# A nanobody against the flagellar assembly factor FliW

The surface of bacterial FliW that this nanobody covers centres on a short hydrophobic helix bearing tryptophan, leucine and phenylalanine. Around it lie loops dotted with prolines and acidic residues.

Here is the target: MSDEATTIEDKTIRFPGGIPGFPQLERFVLVEVAPDSPFHELRSLDDPDVAMLVTVPWLFFPDYAPEIPEEDRVELGIERPEDATVFTTVSFDPDDENALILNLLGPFVVNVAERVGRQLVLADSDYPARARVELAAT

And here is the starting nanobody: QVQLQESGGGLVQPGGSLRLSCAASGDTISGRYLGWYRQSPGKQRELVATISSGGSPFHVYSVKGRFTISRENAKNAWYLQMNSLKPEDTGVYYCHAFYGSGEKSWGQGTQVTVSS

A model of the two together, with the target as the first chain:
Amino acid sequence: MSDEATTIEDKTIRFPGGIPGFPQLERFVLVEVAPDSPFHELRSLDDPDVAMLVTVPWLFFPDYAPEIPEEDRVELGIERPEDATVFTTVSFDPDDENALILNLLGPFVVNVAERVGRQLVLADSDYPARARVELAAT
Amino acid sequence: QVQLQESGGGLVQPGGSLRLSCAASGDTISGRYLGWYRQSPGKQRELVATISSGGSPFHVYSVKGRFTISRENAKNAWYLQMNSLKPEDTGVYYCHAFYGSGEKSWGQGTQVTVSS
């Protein structure tokens, strides 16, 4: 609440033209899953049955280095690192509670101030759509 | 670019405590995610704890209840209080700072050794 410069939670984010698989769903909101959780729910305001779990990928893949294409940066109005936030979908393996699966091929990129975003497909990269990481064992 | 320097590592017996500090210079830590990662010999660097720009901490299960991450934006620094240390906590601890857009910086690392 005290960081007034970059908060995008609980406010509408627009994805002009929708996202892959949902071209009609243009309005979403990020909802915190729980206090002190690294996970958020990206929830559609246009279809209440559409929501997905997302996270900031550098938490789990600190060497992730996607390059946002210049045309996407220009269309989104991103000029500086602080202008944008990036997140990916994340899922849990129900048979391995210590493993996360992130879509590193398809990051969401959002201009924080303008609240406009796009899901990219990094087709020319070697990043996997199902990147697996085990969290540290107890 | 923000430049990061760890301090507070050392040799400690099992059950002991250490407090790691990361000092930042060249730019502010405000607006950044801050974290601590560690690397044991022969293993990849792994997440230990993070704290969001708004001050929300996250600790991995293996350290939850024993370690506490905190930040002081006014001092351009953050910390890892490590209590009840175990031999498996041995490794090089790195501080890490990044924006949600992916711009990131690493410290050089500080050695923590837990041994009798």

Numbering runs sequentially along each chain, not by an antibody scheme. Every structure and binding outcome here comes from computation, not experiment. Each step makes one or more replacements in the best design so far.

## CDR2 and neighbouring CDR1

We begin with F58L in CDR2, where the binder's Phe58 rests against target Pro38. Computed binding goes up sharply, and we carry this replacement forward.

The nanobody shifts, and its Leu58 meets target Phe60 and Leu135. Binder Tyr33 leaves target Val56 for Pro38, Leu59 and the Ser37 backbone. Leucine probably fits this hydrophobic spot well, though the whole rearrangement may contribute.

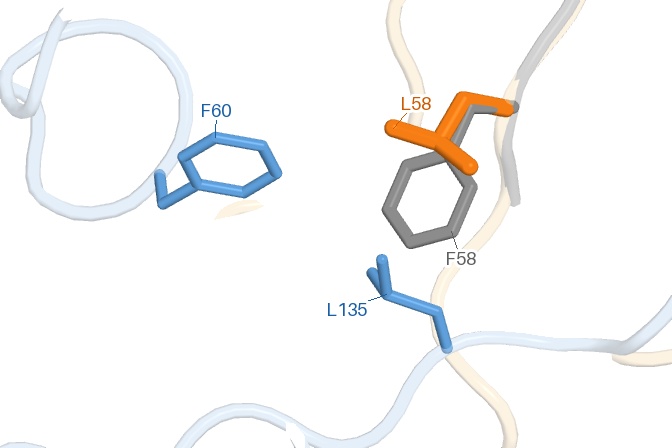
F58L beside target Phe60 and Leu135, with the old binder laid onto the new pose, the old side chain gray, the new one orange and target residues blue. Dashes in these pictures mark polar contacts in a single prediction; only those that persist from model to model count as bonds in the text.

Next comes Y33K/S53V/L58F. The binder's Tyr33, in CDR1, hydrogen bonds to the backbone of target Asp36 and Ser37 and lies against Pro38 and Leu59. Binder Ser53 bonds to target Asp36, and Leu58 holds the spot just described.

The variant is predicted to bind far worse. It has no reliable modelled placement, so contacts cannot tell us why, although undoing F58L is a plausible contributor.

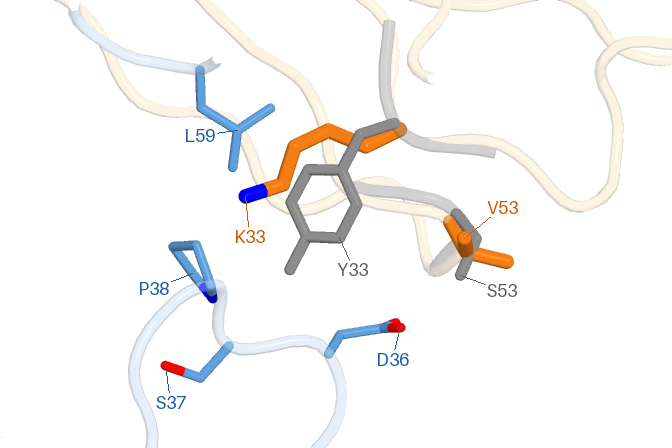
Y33K/S53V laid onto the earlier design's pose, near target Asp36, Ser37, Pro38 and Leu59.

H59F alters a CDR2 histidine whose backbone pairs with that of target Ala136. This replacement is predicted to be neutral, and we keep histidine. Phenylalanine makes the same hydrogen bond, presumably because that bond needs only main-chain atoms.

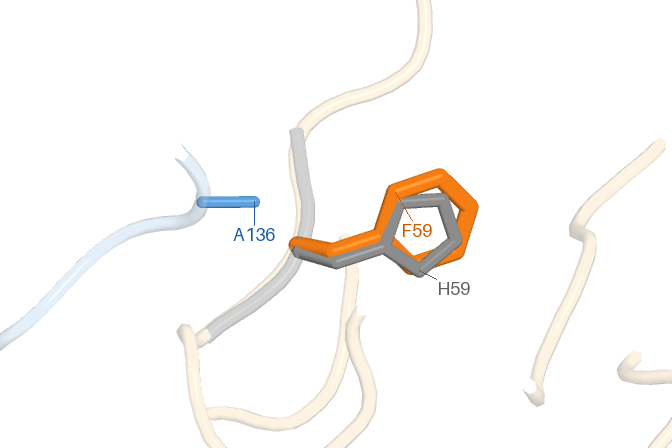
H59F next to target Ala136.

With G54A, we add a methyl group to a CDR2 glycine whose backbone bonds to target Asp36. Computed binding holds steady, so glycine stays. Alanine keeps the bond and leans on the aspartate, while binder Tyr33 loses its bond to target Ser37. Small gains and losses may cancel.

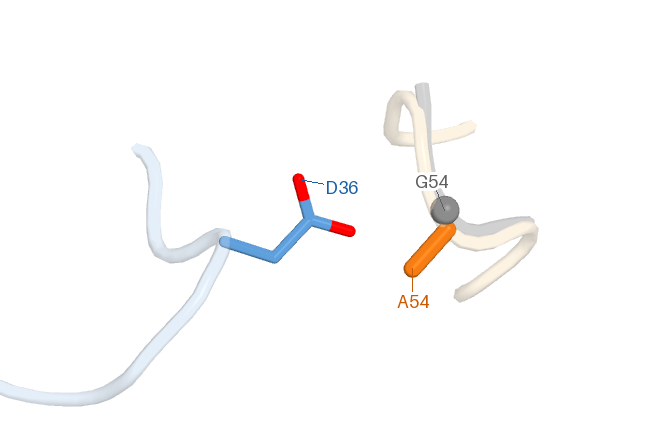
G54A alongside target Asp36.

Y33Q/G54S/K104F replaces that tyrosine and glycine again, along with CDR3's Lys104, which touches target Trp58 and bonds to the target's Tyr64 backbone. The combination is predicted to be deleterious.

Serine adds a hydrogen bond to target Asp36, but glutamine retains only target Leu59, and phenylalanine only target Trp58. Losing tyrosine's hold on the Asp36 loop may outweigh the new bond, though this step cannot separate the effects.

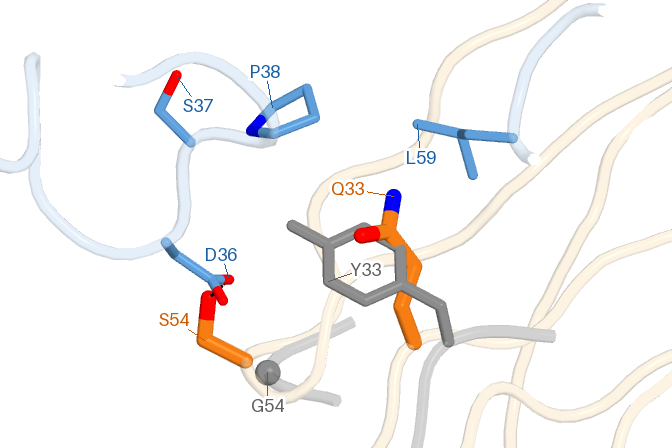
Y33Q/G54S with target Asp36, Ser37, Pro38 and Leu59.

Now consider Y33L/G54A/L58V. The binder's Tyr33 and Gly54 both hold the target's Asp36 loop, while its Leu58 spans target Phe60 and Leu135. Computed binding goes down steeply.

Binder Leu33 reaches only target Leu59, Ala54 has no lasting partner, and Val58 keeps target Leu135 but misses Phe60. Since G54A alone is predicted to be neutral, the two shortened side chains are the likelier causes.

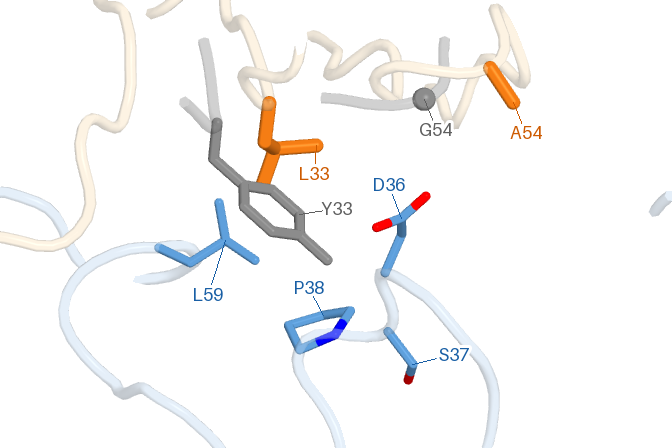
Y33L/G54A facing target Asp36, Ser37, Pro38 and Leu59.

## CDR3, the central helix and the Asp36 loop

In S52R/F98I/G100Y, CDR2's Ser52 starts out grazing target Asp36. In CDR3, Phe98 covers target Trp58 and Leu59, and Gly100 has no consistent contact.

This set is predicted to be strongly deleterious, and the complex settles into no trustworthy arrangement. Crowding by two large side chains, or loss of the ring over the helix, could be responsible, but both are conjecture.

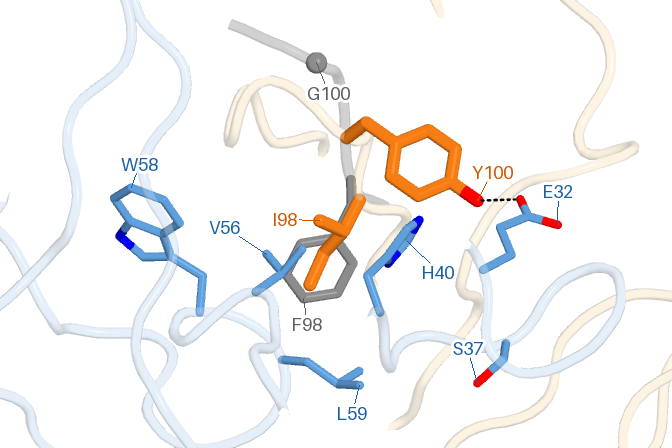
F98I/G100Y, with target residues including Val56, Trp58 and Leu59.

What about G54D/F98L/S101P? Binder Gly54 bonds to target Asp36, Phe98 sits on the central helix, and CDR3's Ser101 touches target Glu82. The design is predicted to bind much worse.

Binder Asp54 keeps the backbone bond but brings its negative charge close to target Asp36. Leu98 merely brushes target Val56, and Pro101 meets target Thr85. Charge repulsion and a less covered helix are both reasonable explanations.

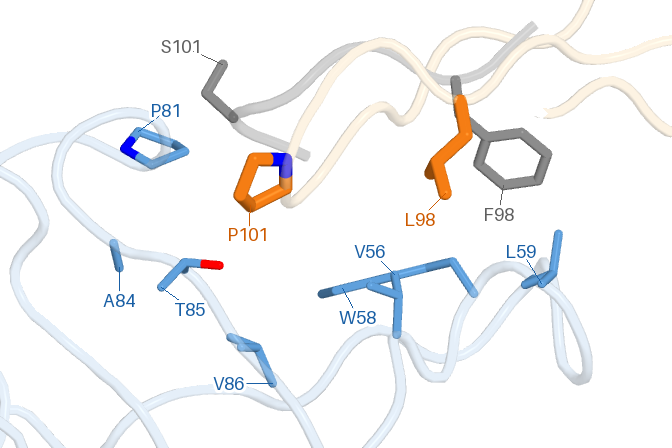
F98L/S101P amid target residues including Val56, Trp58, Leu59 and Thr85.

S52L/S53T/G54Y changes three consecutive CDR2 residues facing target Asp36: the first skims it, and the other two hydrogen bond to it. Computed binding goes down by a wide margin. No dependable pose emerges, so we can only suspect that this turn lacks room for so much bulk.

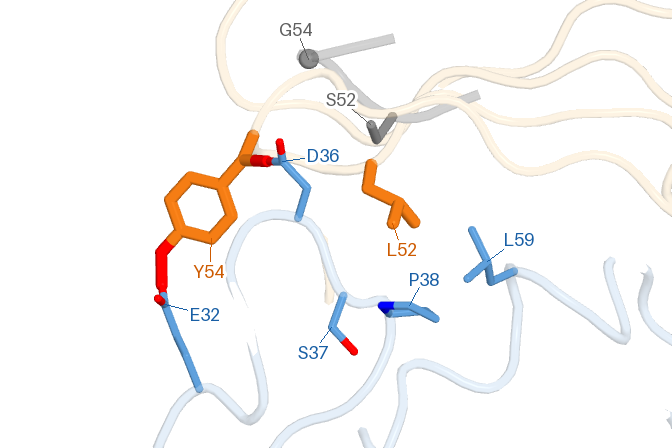
S52L/G54Y near target Glu32, Asp36, Ser37, Pro38 and Leu59.

Y33F/S101A/K104A removes three polar groups from the binder. Tyr33 bonds to the target's Asp36 loop, Ser101 touches target Glu82, and Lys104 engages target Trp58 and Tyr64. The predicted effect is neutral, and these replacements are not kept.

Phe33 gives up the hydrogen bonds yet still covers target Pro38 and Leu59. Ala101 keeps target Glu82, while Ala104 falls out of steady contact. This suggests that the ring at binder position 33 matters more than its hydroxyl, and that Lys104 is dispensable.

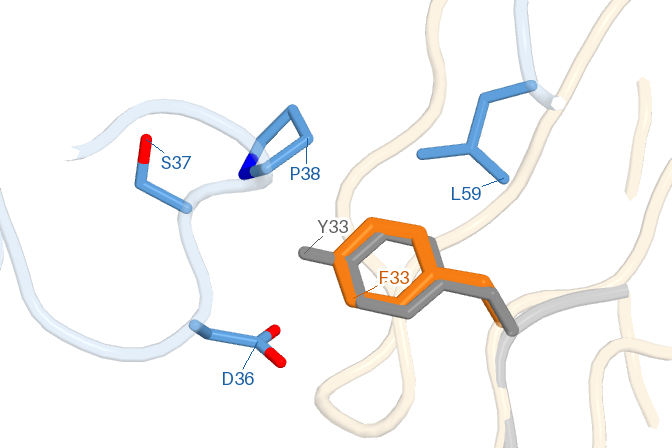
Y33F against target Asp36, Ser37, Pro38 and Leu59.

We turn to T50L/S52A/F98Y. In CDR2, Thr50 only just reaches target Leu59, as Ser52 does target Asp36, while CDR3's Phe98 lies on target Trp58 and Leu59. Together these replacements are predicted to be beneficial, and all three join F58L in the best design so far.

Leu50 now nestles against target Leu59 and Phe60, Ala52 against target Asp36, and Tyr98 adds target Val56. Binder Ser56 gains a backbone bond to Asp36 as Ser53 loses its own bond. Fuller burial of the helix probably helps, but no single replacement can take the credit.

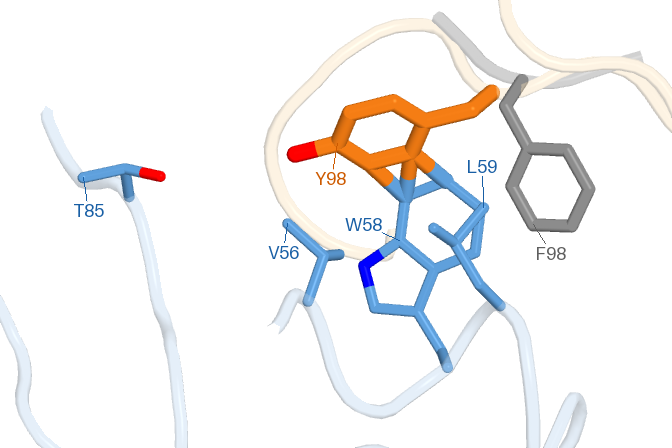
F98Y with target Val56, Trp58, Leu59 and Thr85.

## CDR1 and the edges of the site

Y33S replaces just the binder tyrosine that bridges the target's Asp36 loop and Leu59. Computed binding goes down a long way.

Serine scarcely reaches target Leu59 and loses the loop, and new bonds from binder Ser53 to target Asp36 do not compensate. Taken with the phenylalanine variant, this points to the ring's packing as the main loss.

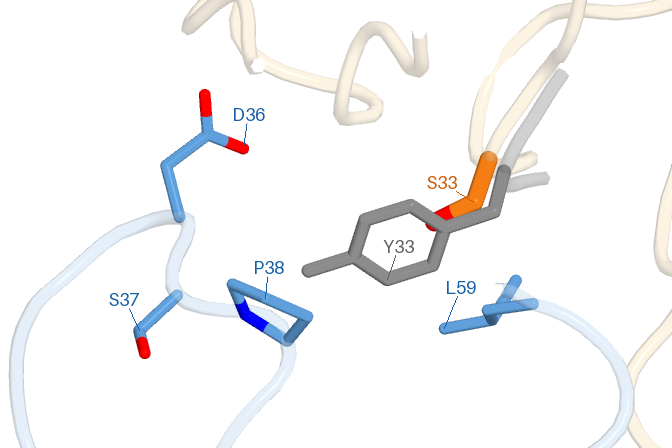
Y33S beside target Asp36, Ser37, Pro38 and Leu59.

In CDR3, S101E replaces a serine that now makes only glancing contact with target Trp58, Pro81 and Glu82. Predicted binding is essentially unchanged, so serine remains. Glutamate lies against target Trp58 and Val86 and bonds to the Val86 backbone. The contacts do not explain why this brings no gain.

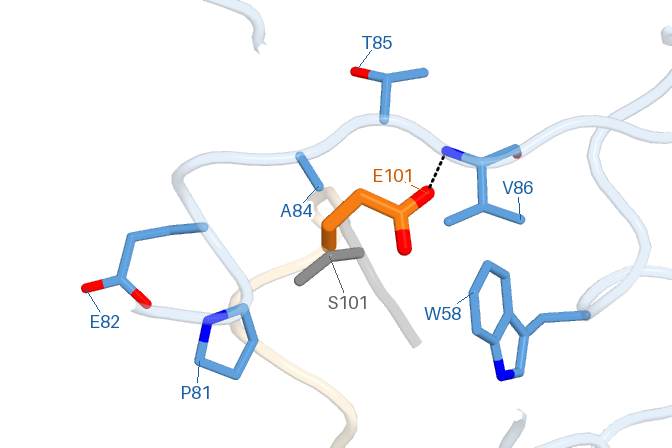
S101E among target residues including Trp58, Pro81, Glu82 and Val86.

Y33D/L50T/A52T involves the binder's ring on target Pro38 and Leu59, its leucine on target Leu59 and Phe60, and its alanine on target Asp36. This variant is predicted to bind worse.

Thr52 gains a hydrogen bond to target Asp36, but Asp33 hardly meets target Leu59, and Thr50 loses target Phe60. Reduced hydrophobic packing is the likely cost, though it is unclear why the drop is milder than with Y33S.

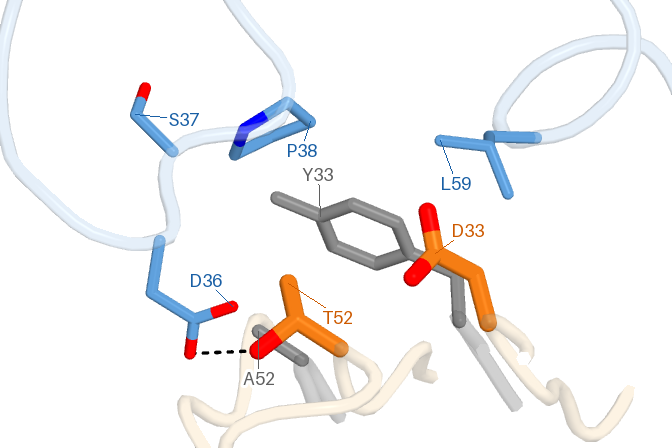
Y33D/A52T near target Asp36, Ser37, Pro38 and Leu59.

With S53T/G54D/G100N, we change binder Ser53, which lightly touches target Asp36, Gly54, whose backbone bonds to it, and Gly100, which has no stable partner. The result is predicted to be highly deleterious.

There is no credible pose to inspect. Repulsion between binder Asp54 and target Asp36 would fit the earlier G54D variant, but neither step isolates it.

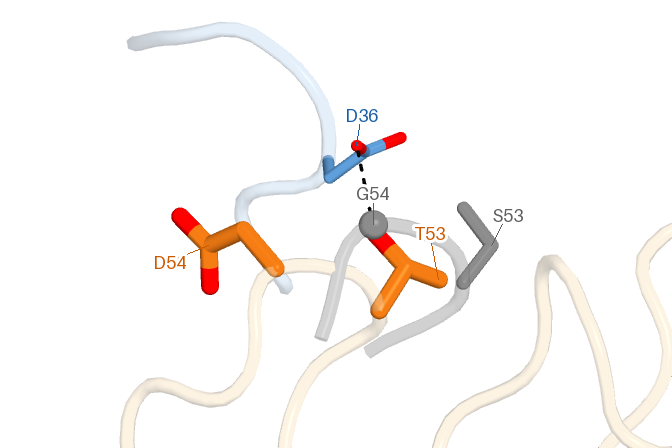
S53T/G54D next to target Asp36.

S53A removes the hydroxyl from that same binder serine at the fringe of target Asp36. Computed binding stays level, and serine is retained. Alanine makes equally faint contact, suggesting that the hydroxyl contributes little in this design.

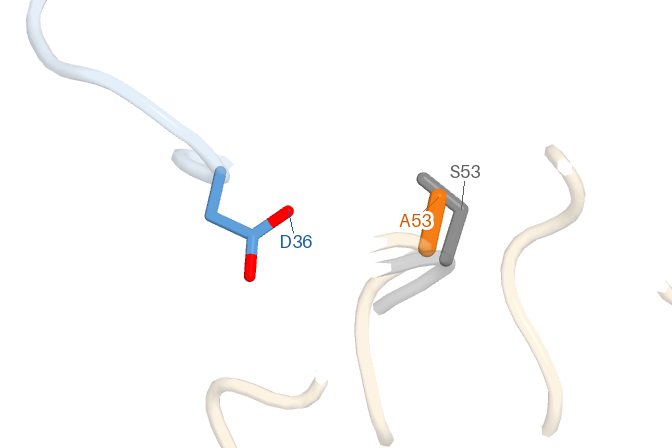
S53A beside target Asp36.

## The whole interface

The best design overall carries T50L/S52A/F58L/F98Y. Its interface is modelled with confidence, and it is predicted to bind far better than the starting nanobody.

Its sequence is: QVQLQESGGGLVQPGGSLRLSCAASGDTISGRYLGWYRQSPGKQRELVALIASGGSPLHVYSVKGRFTISRENAKNAWYLQMNSLKPEDTGVYYCHAYYGSGEKSWGQGTQVTVSS

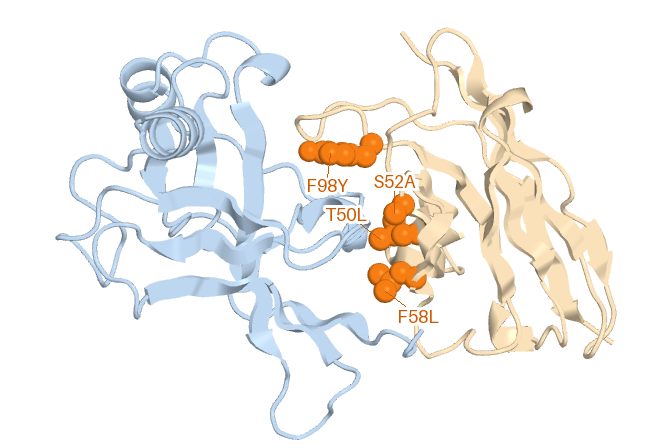
The final complex, with FliW pale blue, the nanobody pale orange and side chains that differ from the start as orange spheres.

So what does FliW want? The predictions favor hydrophobic cover over its central helix and the neighbouring loops. The clearest cases are leucine at binder position 58, against target Phe60 and Leu135, and an aromatic ring at binder position 33, against target Pro38 and Leu59. Binder Leu50, Ala52 and Tyr98 are favored as a group. Framework residues also line the modelled interface, including Tyr37, Leu47, Tyr61, Trp106 and Arg45, which forms a salt bridge with target Asp63, but no step tests them.

Around target Asp36, the predictions favor small, uncharged residues at binder positions 52 to 54. They argue against removing the ring at binder position 33. Less certainly, since these replacements come only in combinations, they also disfavor aspartate at 54, bulk in that turn, an aliphatic residue at 98 and replacing Gly100. Extra hydrogen bonds at the edges do not make up for lost packing in any of these modelled designs.